Biochemist: Our starting design is a 63-residue minibinder against alternative oxidase from Sordariomycetes.

The target sequence is MVAGMLRHLHSLRRLKRDNGWIETLLEESYNERMHLLTFMKMSEPGWFMKTMILGAQGVFFNAMFLSYLISPKITHRFVGYLEEEAVHTYTRCIHEIERGDLPKWSDPAFEVPEIAVTYWRMPEGKRSMRDLLLYIRADEACHRGVNHTLSNLNNKEDPNPFVSDYKAGSDRQRPINPALKPTGYEREEVIG

The starting binder is DDDELDDLAEFLAKIGRALLSVTLAAIADGTPNDPKAIFAALIEFQRQAAKHYAEYEKKKAAR

Folding the sequences together gives this model.
Amino acid sequence: MVAGMLRHLHSLRRLKRDNGWIETLLEESYNERMHLLTFMKMSEPGWFMKTMILGAQGVFFNAMFLSYLISPKITHRFVGYLEEEAVHTYTRCIHEIERGDLPKWSDPAFEVPEIAVTYWRMPEGKRSMRDLLLYIRADEACHRGVNHTLSNLNNKEDPNPFVSDYKAGSDRQRPINPALKPTGYEREEVIG
Amino acid sequence: DDDELDDLAEFLAKIGRALLSVTLAAIADGTPNDPKAIFAALIEFQRQAAKHYAEYEKKKAAR
């Protein structure tokens, strides 16, 4: 994770030249890191498995970074599809919990790790595994919409409509809720 | 061809779905460190990946 943060810091220097597109990727990466830390806290992997996970994540991140240098459009489309598949997987898992099919996670006494409670600001009394997966799924649904939208846009010409500064005016409230757009906003909807 | 690249991206994302699915199952069962459970998860991952590959090939042939 430290190596991933250093790579994100390097990308920040290019933020202006990228019309805010790197900023969104960094925010998504931080959010996905919190997903990883939460699951690692819950699984308590040994040093060998932890090393394998971190190595695989490093390989994946570098592959995605190189893919982004070649074609941001294809990379965003792939990530959009990846997030959609994540939404489906978490939805199935939520249903399994609701049916009682997962003894550990269906147990009402089960509570999620403190790191997750802090990050998602989970209210007292609503900290079950089902509640956690709802937050994680919502994150993935937003990432799905963002990446499909960015794939629909012109990387060289179009500003990123999802940057935090872009939403500072009244116009930010009209078009941009990425969770509502499973296939992303079309260019005409956001750029005009 | 953009449609071919789009289908490939979707296929690769479904491979990611298979990986996430088996990982969540392992964490839910509390067995991510057990070598036998890891091997079983890899077999299940291979099964799901083969299913998605067959679907991808069918979709590609229909074009």

How does it sit?

Structural biologist: The binder has two helices joined by a loop. Its first helix runs along a helical surface of the target, from Ile74 and Phe78 past Glu85 to Tyr90 and Trp105. Its loop meets target Ser43 through Gly46, and Ile38 in its second helix rests on target Met49. Every structure and outcome here is computed, and none is confirmed by experiment. Each step modifies the best design so far, the incumbent, and is compared with it.

Biochemist: Where does the L20V variant land relative to the starting design?

Structural biologist: Below it, in the prediction. Binder Leu20, in the first helix, lies against target Ala86, Thr89 and Tyr90. With valine, the binder has no reliable placement. The shorter side chain may fail to fill that patch, so leucine stays.

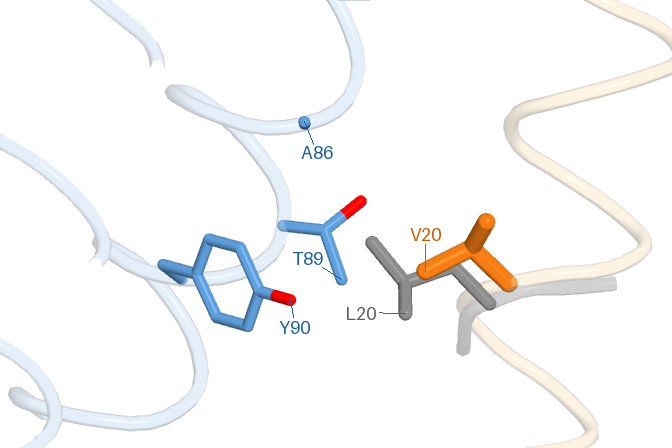
L20V beside target Ala86, Thr89 and Tyr90, with the old side chain gray, the new one orange and target residues blue. Each close-up shows one of several predicted models, with close polar atoms joined by dashes; some don't hold up in repeat predictions, and the text doesn't count them.

Biochemist: Does R17Y weaken binding?

Structural biologist: Yes, it is predicted to. Binder Arg17, a turn earlier, forms a salt bridge with target Glu85 and touches His88, though it sits near the like charge of target Arg92. Tyrosine leaves the binding arrangement uncertain, perhaps because its rigid ring fits poorly where a flexible chain lay.

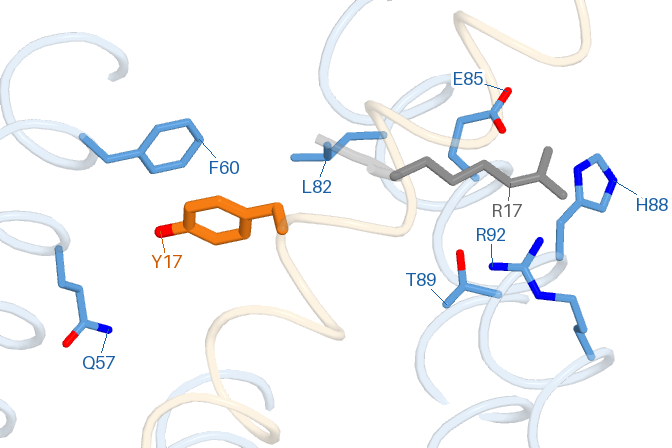
R17Y overlaid on the earlier pose, near target Glu85, His88 and Arg92.

Biochemist: With A61K, is binding tightened or loosened?

Structural biologist: Neither, as modelled. The position is near the end of the binder's second helix, where neither alanine nor lysine keeps contact with the target. The incumbent stands.

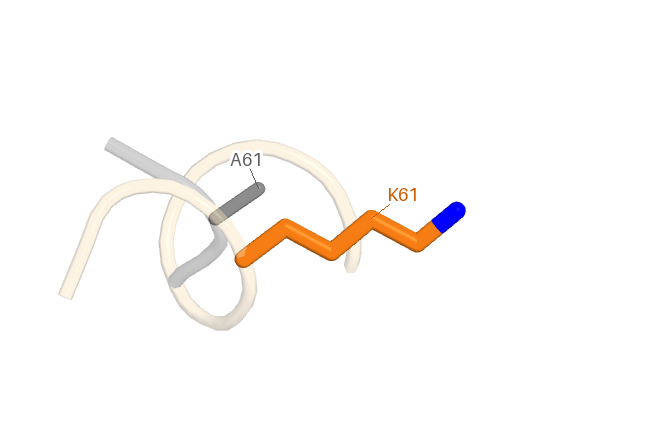
A61K, with no target residue close enough to draw.

Biochemist: Are R17E and S21E together likely to hurt the interaction?

Structural biologist: Yes, they are expected to. Binder Arg17 pairs with target Glu85, and binder Ser21 hydrogen-bonds to target Arg92. The variant cannot be placed with confidence. A glutamate at 17 could repel Glu85, but this step cannot separate the two replacements.

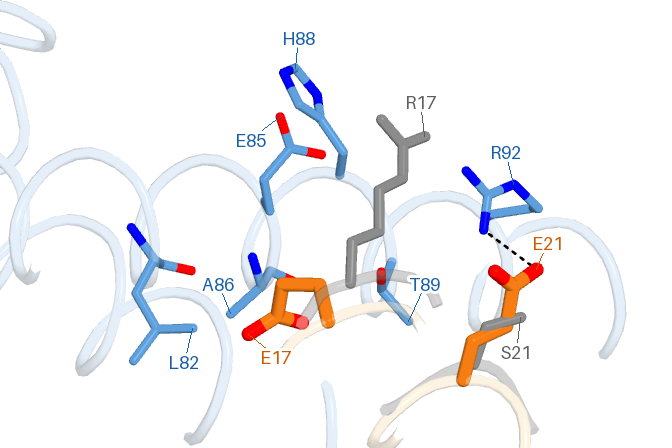
R17E and S21E near target Glu85, His88, Thr89 and Arg92.

Biochemist: How does E10K rank against the incumbent?

Structural biologist: It is predicted to rank higher, so it is carried forward. Both glutamate and lysine at this first-helix position lean on target Tyr81, so the contacts don't explain the gain. One possibility is that a positive charge sits more comfortably near the binder's acidic N-terminus and target Glu85.

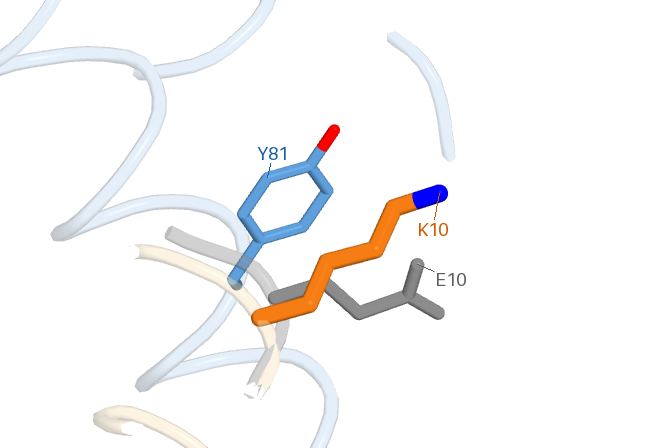
E10K beside target Tyr81.

Biochemist: Does R17G combined with A54P weaken binding?

Structural biologist: Yes, by the prediction. In the incumbent, binder Arg17 has its salt bridge to target Glu85 and a hydrogen bond to His88, whereas glycine only grazes target Glu85 and Thr89. Binder position 54 makes no lasting target contact either way, but proline could disrupt the second helix. Either replacement might be responsible.

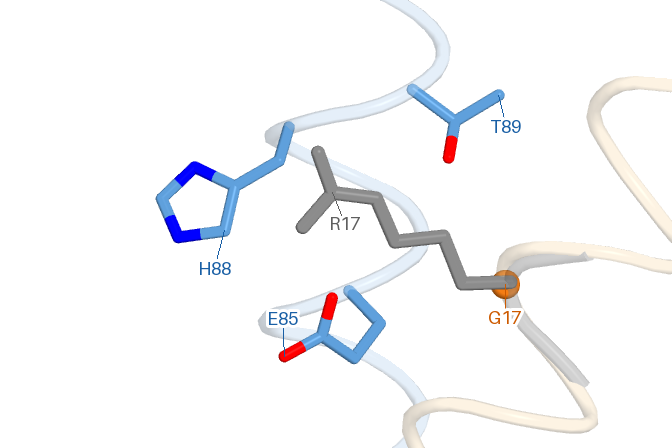
R17G near target Glu85, His88 and Thr89.

Biochemist: Does R17V alone tighten or loosen the hold?

Structural biologist: It loosens the predicted hold greatly. Arginine's links to target Glu85 and His88 are removed, and no dependable pose emerges. Valine branches right beside the backbone, which may suit neither the helix nor the space against the target.

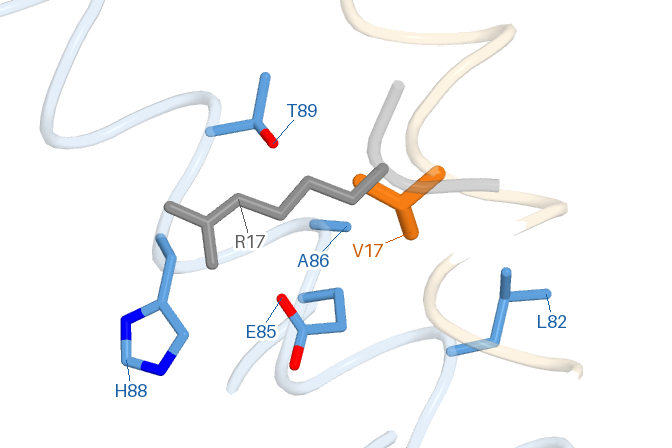
R17V near target Leu82, Glu85, His88 and Thr89.

Biochemist: Is L24V likely to harm the interaction?

Structural biologist: Yes, the computed loss is large. Binder Leu24, further along the first helix, reaches target Phe39, Tyr90 and Cys93. Valine loses those partners and meets target Trp105 instead. This hydrophobic patch seems to need leucine's reach.

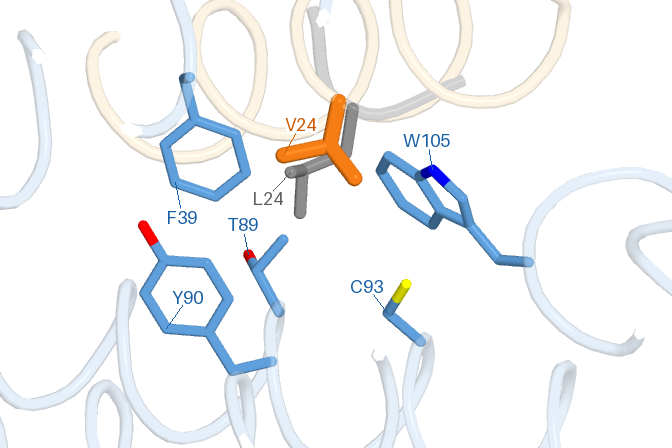
L24V among target Phe39, Tyr90, Cys93 and Trp105.

Biochemist: Where does L12M land?

Structural biologist: On par with the incumbent in the prediction, so leucine remains. Both side chains extend from the first helix to target Phe78, which apparently accepts either hydrophobic partner. Elsewhere, binder Ser21 gains a hydrogen bond to target Arg92, while binder Ala13 and Arg17 lose their packing against target Leu82 and His88, respectively.

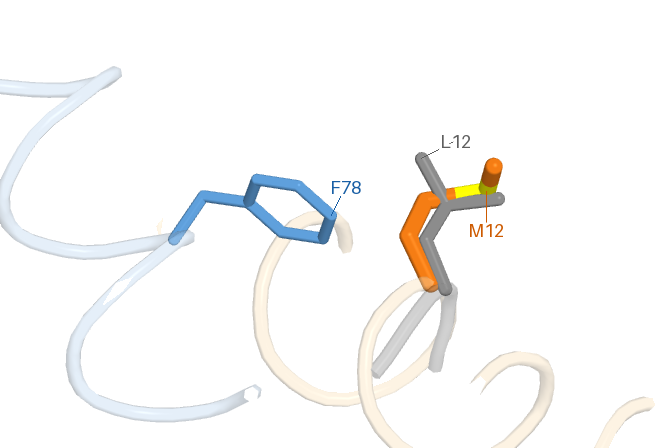
L12M beside target Phe78.

Biochemist: Do L20P and S21R weaken binding?

Structural biologist: Yes, predicted binding falls sharply. Binder Leu20 covers target Ala86, Thr89 and Tyr90, while binder Ser21 only brushes Thr89. The variant has no trustworthy placement. Proline plausibly both removes packing and breaks a helical hydrogen bond, though the arginine may contribute too.

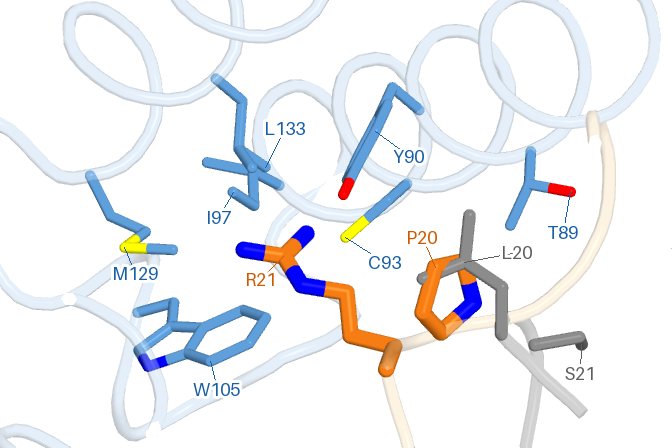
L20P and S21R overlaid on the earlier pose, near target Thr89, Tyr90 and Cys93.

Biochemist: With K14T and L20F, is binding tighter or looser?

Structural biologist: Much looser, as modelled, and the pose becomes uncertain. Threonine cannot reproduce the salt bridge from binder Lys14, in the first helix, to target Glu85. Phenylalanine may also be too bulky for leucine's place against target Ala86, Thr89 and Tyr90. Their separate costs are unknown.

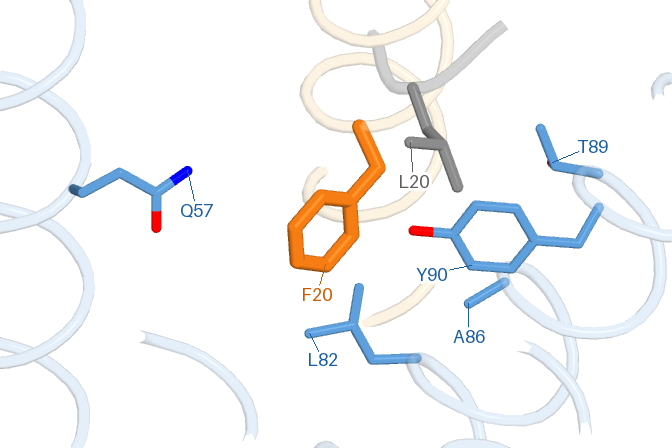
L20F near target Ala86, Thr89 and Tyr90.

Biochemist: Would R17N with I27K hurt the interaction?

Structural biologist: Yes, severely, by the prediction. Binder Ile27, late in the first helix, nestles against target Phe39, Ser43 and Trp105. Lysine would bring a charge between those aromatic rings, while asparagine at 17 gives up the salt bridge to target Glu85. With no reliable pose and two replacements, the cause stays open.

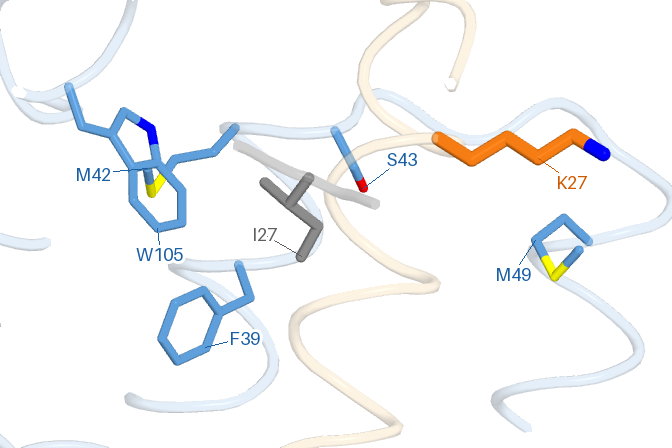
I27K overlaid on the earlier pose, near target Phe39, Ser43 and Trp105.

Biochemist: Where does N33I stand relative to the incumbent?

Structural biologist: Far below it, as computed. Asn33, in the binder's loop, hydrogen-bonds to the backbone of target Glu44 and Gly46 and rests against Pro45. Isoleucine's side chain cannot make those bonds, and the variant finds no convincing placement. That suggests the amide anchors one loop to the other.

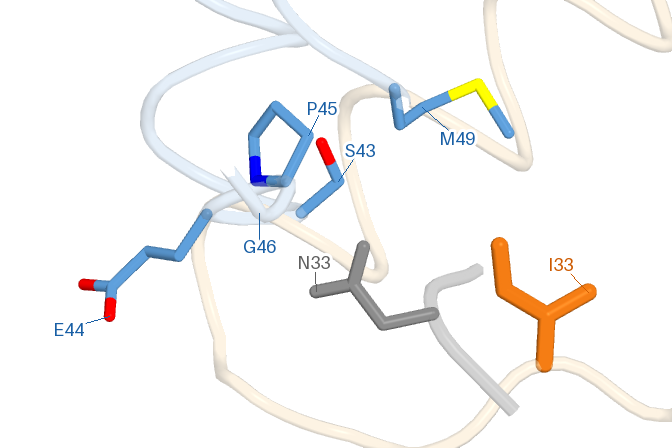
N33I overlaid on the earlier pose, near target Glu44, Pro45 and Gly46.

Biochemist: Does A28W weaken binding?

Structural biologist: Yes, that is the prediction. Binder Ala28, near the end of the first helix, touches target Leu102 and Trp105. Tryptophan keeps both and adds target Lys104, but binder Ile27 loses contact with target Ser43. The large ring may nudge its neighbour out of position.

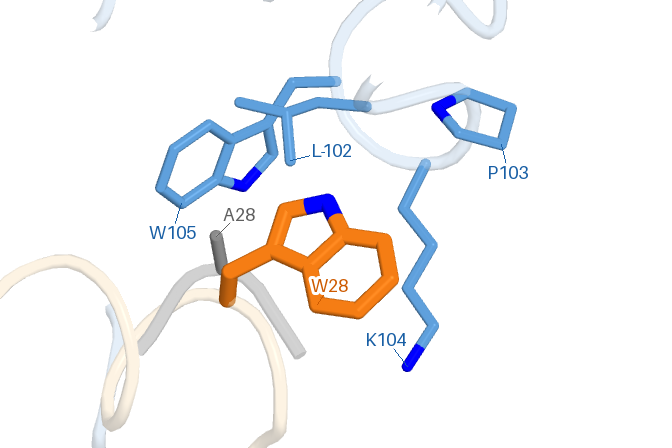
A28W near target Leu102, Lys104 and Trp105.

Biochemist: With P32V, is binding tightened or loosened?

Structural biologist: Greatly tightened, in the model, and Val32 joins Lys10 in the incumbent. Proline and valine at this loop position both contact target Ser43, so the partner alone offers no explanation. Releasing proline's backbone constraint might let the loop settle better around binder Asn33.

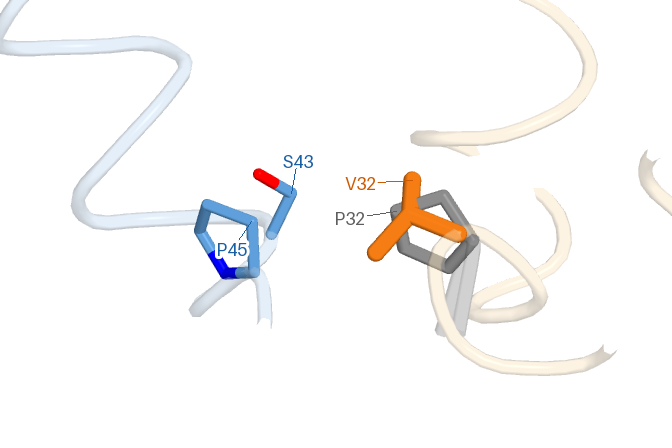
P32V beside target Ser43 and Pro45.

Biochemist: Is A28R likely to hurt the interaction?

Structural biologist: No, it is expected to stay about the same, so alanine is retained. Binder Ala28 now touches just target Trp105. Arginine adds target Leu102, and binder Val32 picks up target Pro45, without evident benefit. A flexible chain may be easier to accommodate here than tryptophan's ring.

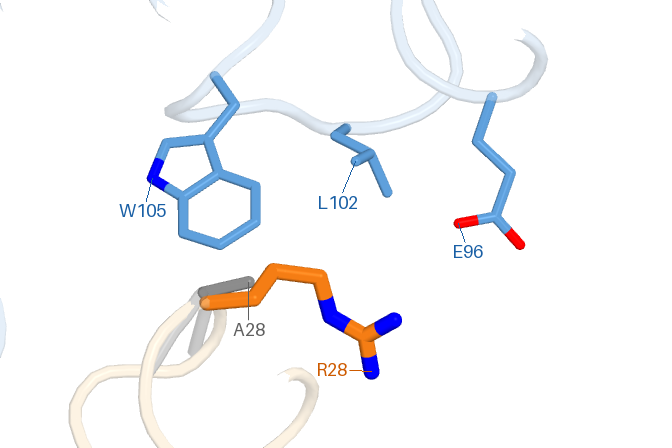
A28R near target Glu96, Leu102 and Trp105.

Biochemist: Where does A9L together with R17G land?

Structural biologist: Above the incumbent, by the prediction, and both are carried forward. Binder Ala9, early in the first helix, touches target Phe78 and Tyr81. Leucine keeps these and also reaches target Ile74 and Arg77, while binder Leu5 regains contact with Ile74. Glycine at 17 only skims target Glu85 and Thr89, giving up the salt bridge but also the like charge near target Arg92. Fuller packing at 9 is a plausible source of the gain, though neither replacement is isolated.

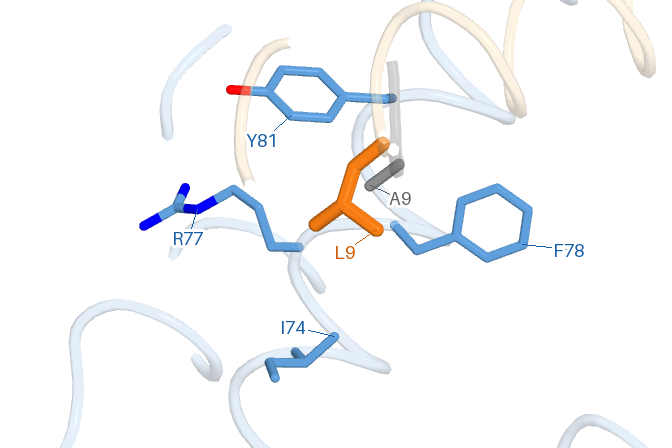
A9L among target Ile74, Arg77, Phe78 and Tyr81.

Biochemist: Do the binder replacements D29T and F39R weaken binding?

Structural biologist: No, predicted binding looks unaffected, and neither is kept. Binder Asp29, ending the first helix, has only a glancing contact with target Lys104, and threonine holds none. At binder position 39, in the second helix, neither phenylalanine nor arginine steadily engages the target.

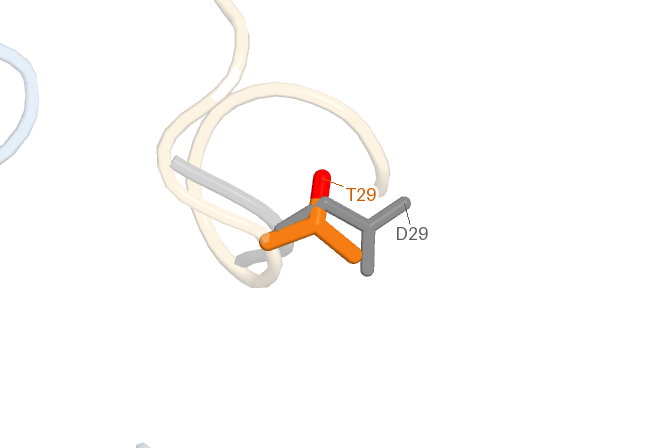
D29T, with no target residue close enough to draw.

Biochemist: Which design is best overall?

Structural biologist: The one carrying A9L, E10K, R17G and P32V. It ranks far above the start, with a confidently predicted interface.

Its sequence is DDDELDDLLKFLAKIGGALLSVTLAAIADGTVNDPKAIFAALIEFQRQAAKHYAEYEKKKAAR

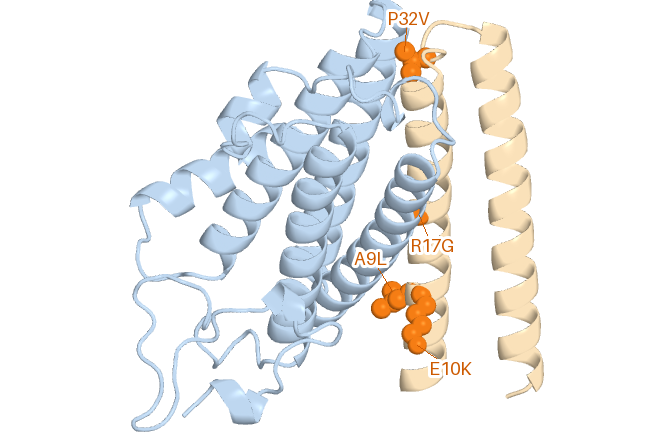
The whole final complex, with the target pale blue, the binder pale orange and side chains that differ from the start as orange spheres.

Biochemist: What does this target want from a binder?

Structural biologist: The predictions favor a helix with a well-fitted hydrophobic face. At one end, binder Leu5, Leu9, Leu12 and Ala13 cover target Ile74, Phe78, Tyr81 and Leu82. At the other, binder Leu20, Leu24 and Ile27 cover the surface around target Tyr90, Phe39 and Trp105, with leucine preferred over valine at 20 and 24.

Polar contacts accompany that face: binder Asp6 hydrogen-bonds to target Tyr81, and binder Lys14 pairs with target Glu85. Lysine is favored over glutamate at binder position 10. The loop does best with valine at 32 and with asparagine at 33 to engage the target's backbone. Position 17 can do without its salt bridge, at least as glycine alongside Leu9, but tyrosine and valine fare poorly there.

The predictions also discourage tryptophan at 28 and, less certainly because they come from paired replacements, proline within the helices, phenylalanine at 20 and lysine at 27.